The target is a low molecular weight protein tyrosine phosphatase family protein from Betaproteobacteria.

Target sequence, possibly one domain of the protein: MPTDLINVLFICGKNRWRSQTAEQMFAGHPDIACASASLSHDVDVAVTGELLEWAELIFVMEPEHKDKLSDRFKDHLRGKRVVCLGILDHYKYMDPALVKLLRIKVPPHLPGGGQVY

Starting nanobody, numbered sequentially along the chain: QVKLQQSGGGLVQPGGSLRLSCAASESIRNAQLLGWYRQAPGNQRELVATITIARKTDYADSVKGRFTISRDNAKNTVYLQMNNLEPGDTAVYYCNLELKTRERGLTDYWGQGTQVTVSS

Predicted starting complex, target first:
Amino acid sequence: MPTDLINVLFICGKNRWRSQTAEQMFAGHPDIACASASLSHDVDVAVTGELLEWAELIFVMEPEHKDKLSDRFKDHLRGKRVVCLGILDHYKYMDPALVKLLRIKVPPHLPGGGQVY
Amino acid sequence: QVKLQQSGGGLVQPGGSLRLSCAASESIRNAQLLGWYRQAPGNQRELVATITIARKTDYADSVKGRFTISRDNAKNTVYLQMNNLEPGDTAVYYCNLELKTRERGLTDYWGQGTQVTVSS
Repeated sequence: MPTDLINVLFICGKNRWRSQTAEQMFAGHPDIACASASLSHDVDVAVTGELLEWAELIFVMEPEHKDKLSDRFKDHLRGKRVVCLGILDHYKYMDPALVKLLRIKVPPHLPGGGQVY
Repeated sequence: QVKLQQSGGGLVQPGGSLRLSCAASESIRNAQLLGWYRQAPGNQRELVATITIARKTDYADSVKGRFTISRDNAKNTVYLQMNNLEPGDTAVYYCNLELKTRERGLTDYWGQGTQVTVSS
């Protein structure tokens, strides 16, 4: 299996609406593979150590998500790039305003320096 | 090219259980979606179950609660545990792997098919 893709994980705190929106938006990017998860245990896809080991670039939505992730999964984050997007929990899945924010904030961190606008 | 080798089918009585296995010739760690499909004679191939890289599962309504899909990335294998089998589950079952690569984009690979027959 070719391994030239960058594994990208989007993480929300208590739901998956922001992270699942980002996963959907960037699924077609030619240089990455995407997944999404939540730090909450009450969701369909929770963050696990295995998923963090798969990921190479991690996006969190809020600074407290980065802190919580670090506190709970310290050993799984070694060598990983974690980026906080600063997107508050005000949006439902695929909300146009959320899509606009993600389109601006995510591409600068992806391979190719923001080719997806 | 990835090859998928299926095993585990056969004849079983109603109410019985079978576990289907699908072993990939290469790592499935980066497979975005793994799935099981089935086709009975005279019917179109239908989706049975899928599992994502993050282990999110989805099932056809007709099998929900009875079938469980799982992936073992270390063994490069996807499984379908089928419990409480019914005659309507009789079909050829196919595993499917969706792999994304920079060179080819998203490509589907299919197993050879495994017969499951539920009969008294």

All structures and binding effects here are inferred by computation, not observed in experiments.

Carrying K56→V + K100→T, the first candidate is predicted to bind far worse than the starting nanobody. K56, in CDR2, rests against the target's D44 and V45. K100, in CDR3, lies against the target's L5 and hydrogen bonds to the backbone of A27, H29 and I32. The short, uncharged replacements probably cannot reach these partners, but the candidate has no reliable pose to show which loss matters more.

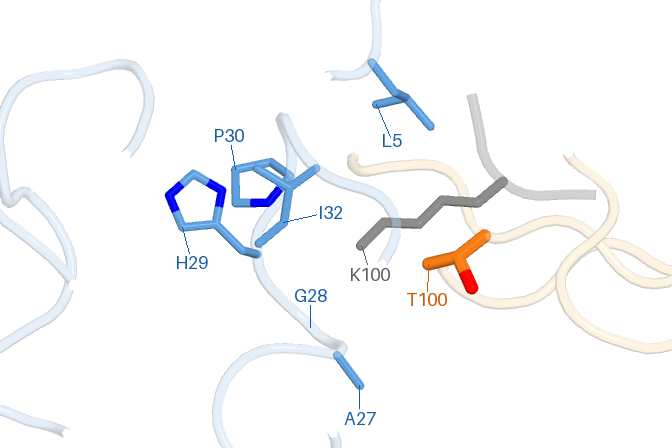
K100→T laid onto the starting pose near the target's L5, A27, H29 and I32, with the old side chain gray, the new one orange and target residues blue. These views use one predicted model apiece and draw its polar contacts as dashes; the description keeps to bonds found in a majority of the models.

The L99→W candidate is predicted to bind about as tightly as the parent sequence. This CDR3 leucine has no stable partner, while tryptophan reaches the target's M1, and the binder's R102 gains a backbone hydrogen bond to the target's D4. Touching a chain end, which is often mobile, may be worth little. The parent stays as it is.

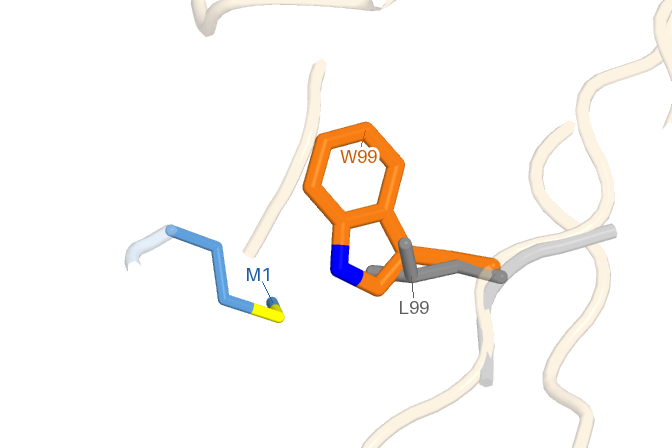
L99→W beside the target's M1.

With N30→F + K56→R, the modelled complex strengthens. In CDR1, N30 gives up hydrogen bonds to the target's N7 and W54, and phenylalanine instead lies across M1, P2, T3 and W54. Arginine at 56 keeps the contact with the target's V45 and forms a salt bridge with E23, though it also nears the positive R16. Elsewhere, the binder's framework N73 hydrogen bonds to the target's E50, and its T101 meets the target's T3. Either swap could account for the gain, and both enter the parent sequence.

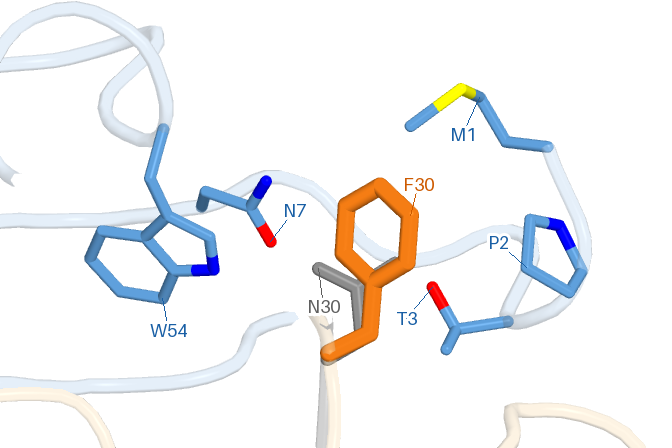
N30→F among the target's M1, P2, T3, N7 and W54.

With L99→Y + K100→H, the candidate likely ranks far below the parent as a binder, and no dependable pose emerges. L99 only grazes the target's T3, and an even larger ring was tolerated there earlier, so suspicion falls on position 100. Histidine is shorter than lysine and mostly neutral, a poor substitute for a charged amine among backbone carbonyls.

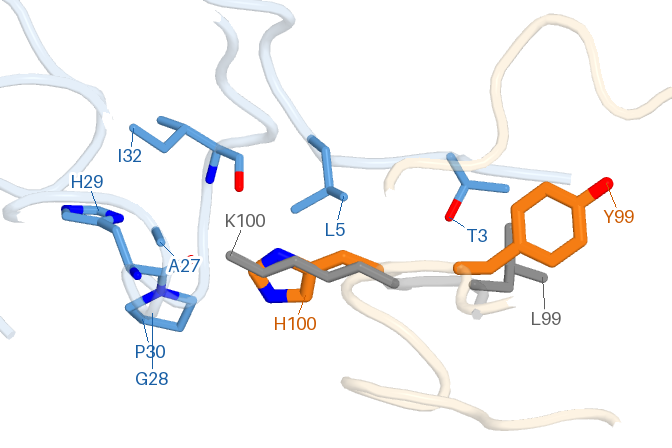
L99→Y + K100→H near the target's T3, L5, A27, H29 and I32.

As for R55→K + L99→V, predicted binding suffers. Lysine preserves the salt bridge from CDR2 to the target's E50, while valine has no lasting contact. The binder's T101 loses the target's T3, although R102 gains a backbone hydrogen bond to D4. Arginine's broader charged group may suit E50 better, or valine may shift CDR3, but these contacts do not settle it.

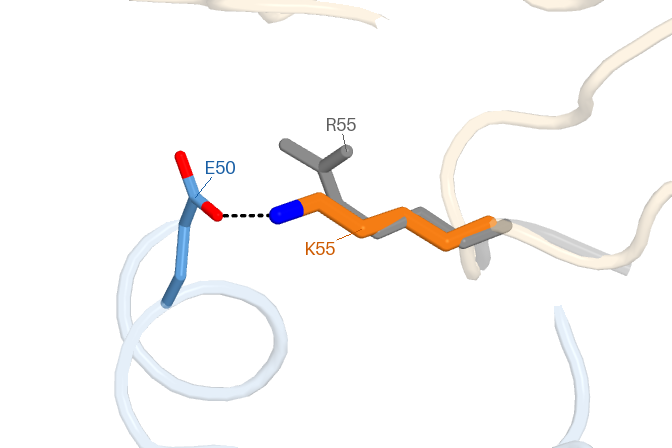
R55→K opposite the target's E50.

Carrying T52→N + L106→I, the nanobody is expected to bind better than the parent. T52, in CDR2, has no regular partner, whereas asparagine's amide donates a hydrogen bond to the target's E23. The binder's R56 also settles against the target's Q20, while T101 slips off T3. Position 106, in CDR3, has no consistent contact with either side chain. That makes N52 the more plausible contributor, though it is not tested alone. Both swaps are carried forward.

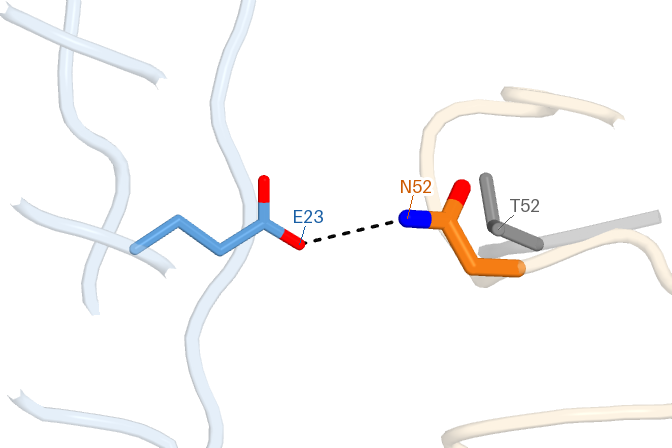
T52→N beside the target's E23.

The R55→K + K100→W candidate is predicted to bind far less tightly than the parent, and it has no trustworthy pose. Lysine at 55 still reached the target's E50 in an earlier candidate, which points to position 100 as the larger problem. A bulky, uncharged tryptophan is unlikely to reproduce lysine's hydrogen bonds to the backbone of the target's A27, H29 and I32.

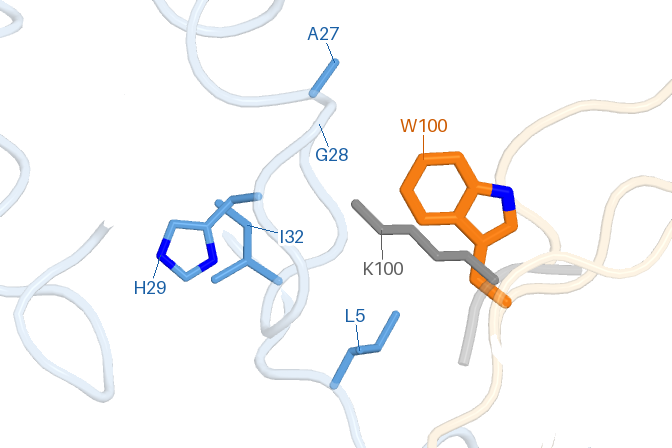
K100→W laid onto the parent's pose near the target's L5, A27, H29 and I32.

Owing to F30→L + R102→Y, the computed complex weakens. Leucine keeps the target's T3 but loses P2 and W54. In CDR3, R102 hydrogen bonds with the target's D4 and forms a salt bridge with D31. Tyrosine covers D4, L5 and D31 and makes a backbone hydrogen bond with T3, but it has no positive charge to offer this acidic patch. Added contacts from the binder's E26 and T101 to the target's N-terminus apparently do not make up for the losses.

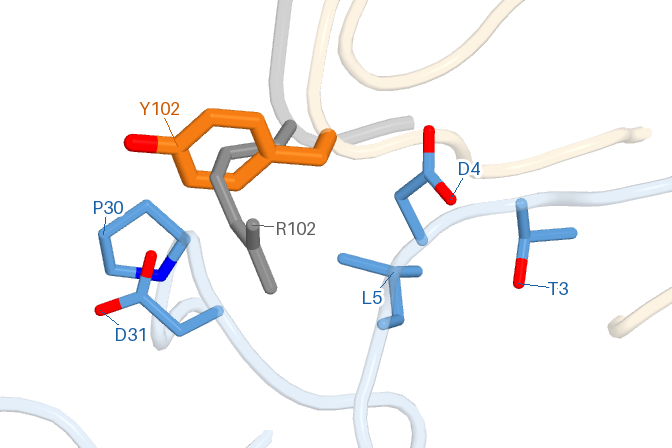
R102→Y near the target's T3, D4, L5 and D31.

With I53→E + A54→I, the candidate likely falls far below the parent as a binder. These CDR2 residues make hydrophobic contacts with a target helix, I53 against the target's W54 and A54 against its L51. Glutamate would bring charge onto that greasy surface, and isoleucine may not fit where alanine does. With no credible pose, both explanations remain guesses.

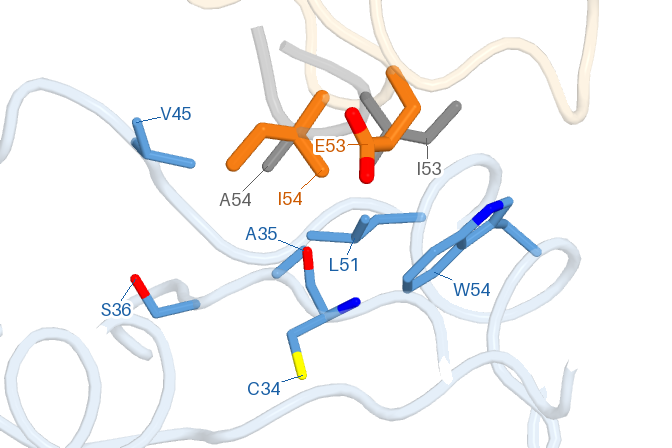
I53→E + A54→I near the target's V45, L51 and W54.

When it comes to R29→S + R56→K, predicted binding drops. R29, in CDR1, only brushes the target's E53 and W54, and serine still skims W54. The bigger change is at 56, where arginine lies along the target's Q20 and V45 and hydrogen bonds to both the side chain and backbone of S36. Lysine sits by D44 and V45 without those bonds, suggesting that positive charge alone is not enough.

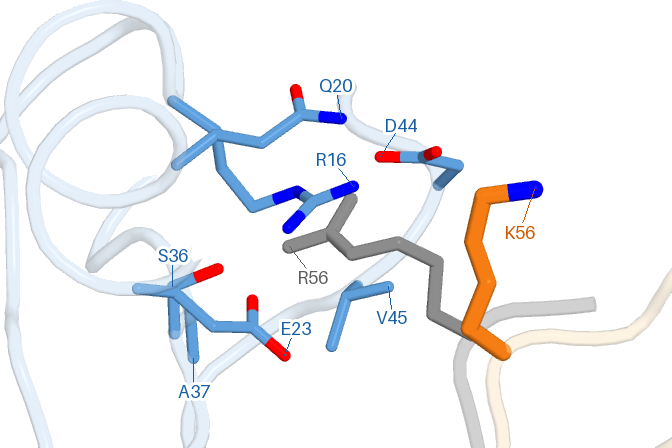
R56→K among the target's Q20, S36, D44 and V45.

Carrying F30→N, which restores the starting residue, the nanobody is predicted to bind better than the parent. Phenylalanine covers the target's P2, T3 and W54, while asparagine keeps T3 and hydrogen bonds to W54. Around it, the binder's R29 bonds to the backbone of the target's E53, R56 regains its salt bridge with E23, and T101 returns to T3. The smaller polar residue may let the loops seat better. This also hints that K56→R drove the earlier paired gain, although the sequence has changed since. N30 is kept.

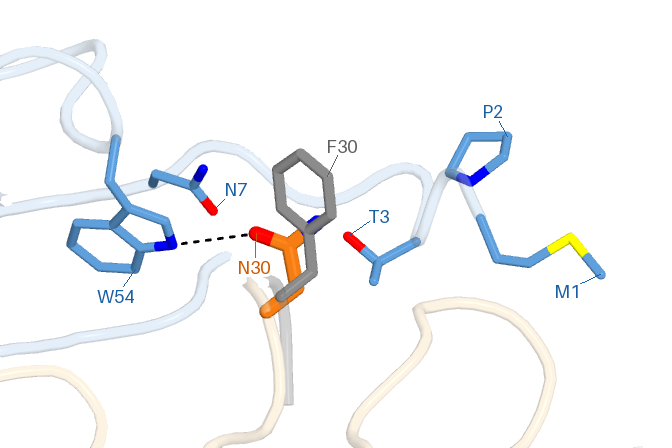
F30→N near the target's P2, T3 and W54.

The R56→H candidate is expected to bind less tightly than the new parent. Histidine hydrogen bonds to the target's D44 and stays against V45, but gives up Q20, the salt bridge with E23 and the bonds to S36. The binder's R102 also leaves the target's L5. Escaping the like charge of the target's R16 does not seem to repay these losses.

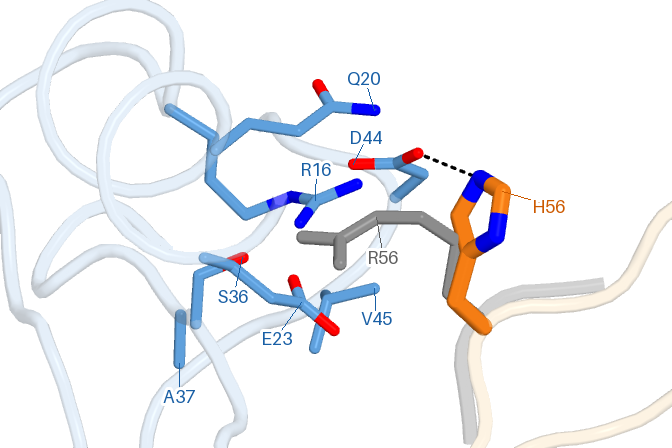
R56→H among the target's R16, Q20, E23, S36, D44 and V45.

With R56→S, the modelled complex weakens. Serine makes only glancing contact with the target's R16 and V45. Its hydroxyl can hydrogen bond, but the side chain appears too short to reach E23 and S36 as arginine does.

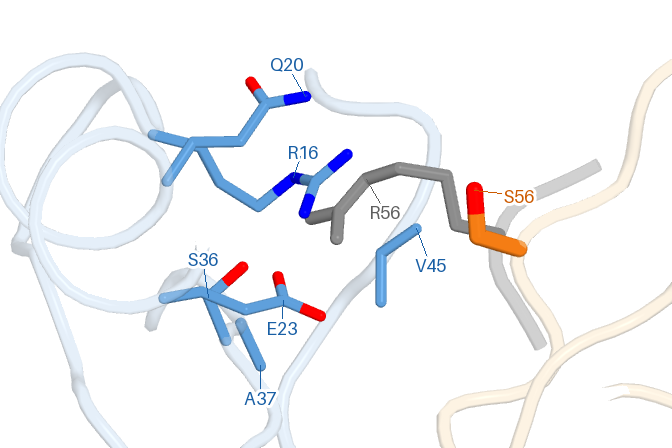
R56→S near the target's R16, E23, S36 and V45.

With A54→W + R56→I, the candidate likely ranks far below the parent as a binder, and it finds no convincing pose. Isoleucine's side chain cannot make arginine's polar contacts, and tryptophan adds considerable bulk where alanine meets the target's L51. Histidine and serine at 56 cost less, so crowding at 54 may contribute, though the swaps are not tested separately.

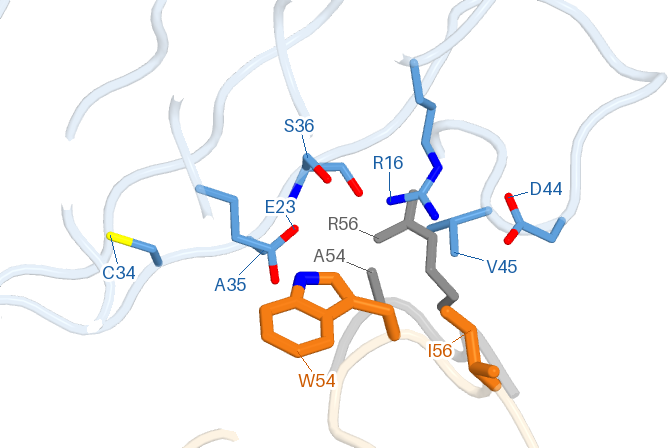
A54→W + R56→I near the target's E23, C34, S36 and V45.

As for E26→Q, predicted binding is essentially unaffected. This CDR1 residue hardly reaches the target's M1 in either form, so its charge seems to matter little. The binder's R102 loses some packing against the target's D31 without an evident cost. The parent keeps E26.

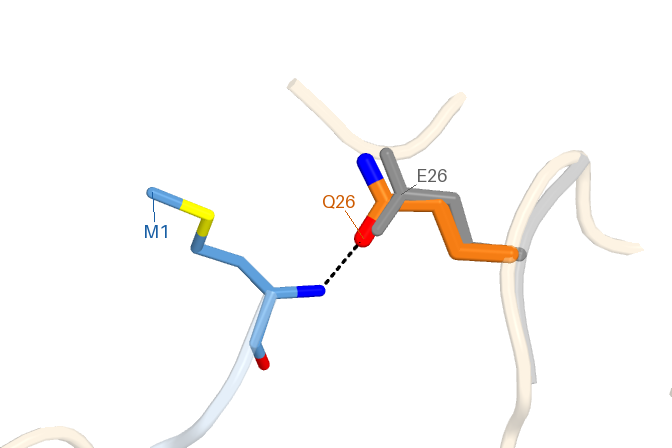
E26→Q beside the target's M1.

Carrying D58→N + L99→R, the nanobody is predicted to bind worse than the parent. Position 58, in CDR2, has no persistent contact before or after. Arginine at 99 reaches the target's M1, but the binder's T101 comes away from the target's T3, and R102 loses its backbone hydrogen bond to that residue. A disturbed CDR3 could explain the result, though an indirect effect of N58 is possible. Neither swap is kept.

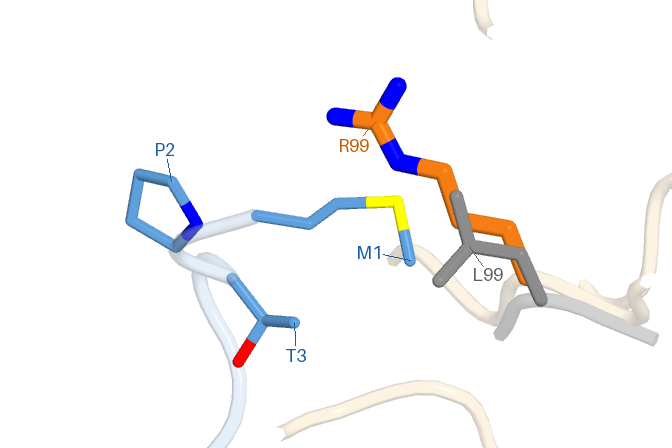
L99→R near the target's M1, P2 and T3.

The best design overall is the candidate that restores N30. It differs from the start by T52→N + K56→R + L106→I and is predicted to bind far better, with a confidently modelled interface.

Final sequence: QVKLQQSGGGLVQPGGSLRLSCAASESIRNAQLLGWYRQAPGNQRELVATINIARRTDYADSVKGRFTISRDNAKNTVYLQMNNLEPGDTAVYYCNLELKTRERGITDYWGQGTQVTVSS

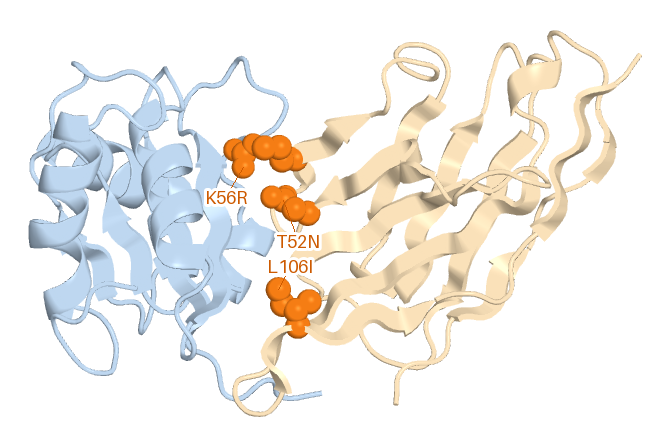
The whole final complex, with the target pale blue, the binder pale orange and the side chains that differ from the start shown as orange spheres.

For this target, the predictions favor long, positive side chains at a few binder positions. Position 56 has the most direct support: arginine reaches the target's E23 and S36, and both histidine and serine do worse. Lysine at 100 suits the target backbone at A27, H29 and I32. Every candidate that replaces it fares far worse, though each carries a second swap. Arginines at 55 and 102 match the target's E50 and D31, with support that also comes from paired swaps.

Around these, the models favor a hydrophobic I53 against the target's W54, a small A54 against its L51, and asparagine over phenylalanine at 30. N52 and I106 help as a pair, although the bond from N52 to the target's E23 is not a steady feature of the final model. The predictions argue against shortening or neutralizing the key basic residues, and against adding charge at 53 or bulk at 54. They show no benefit from reaching for the target's M1 from position 99.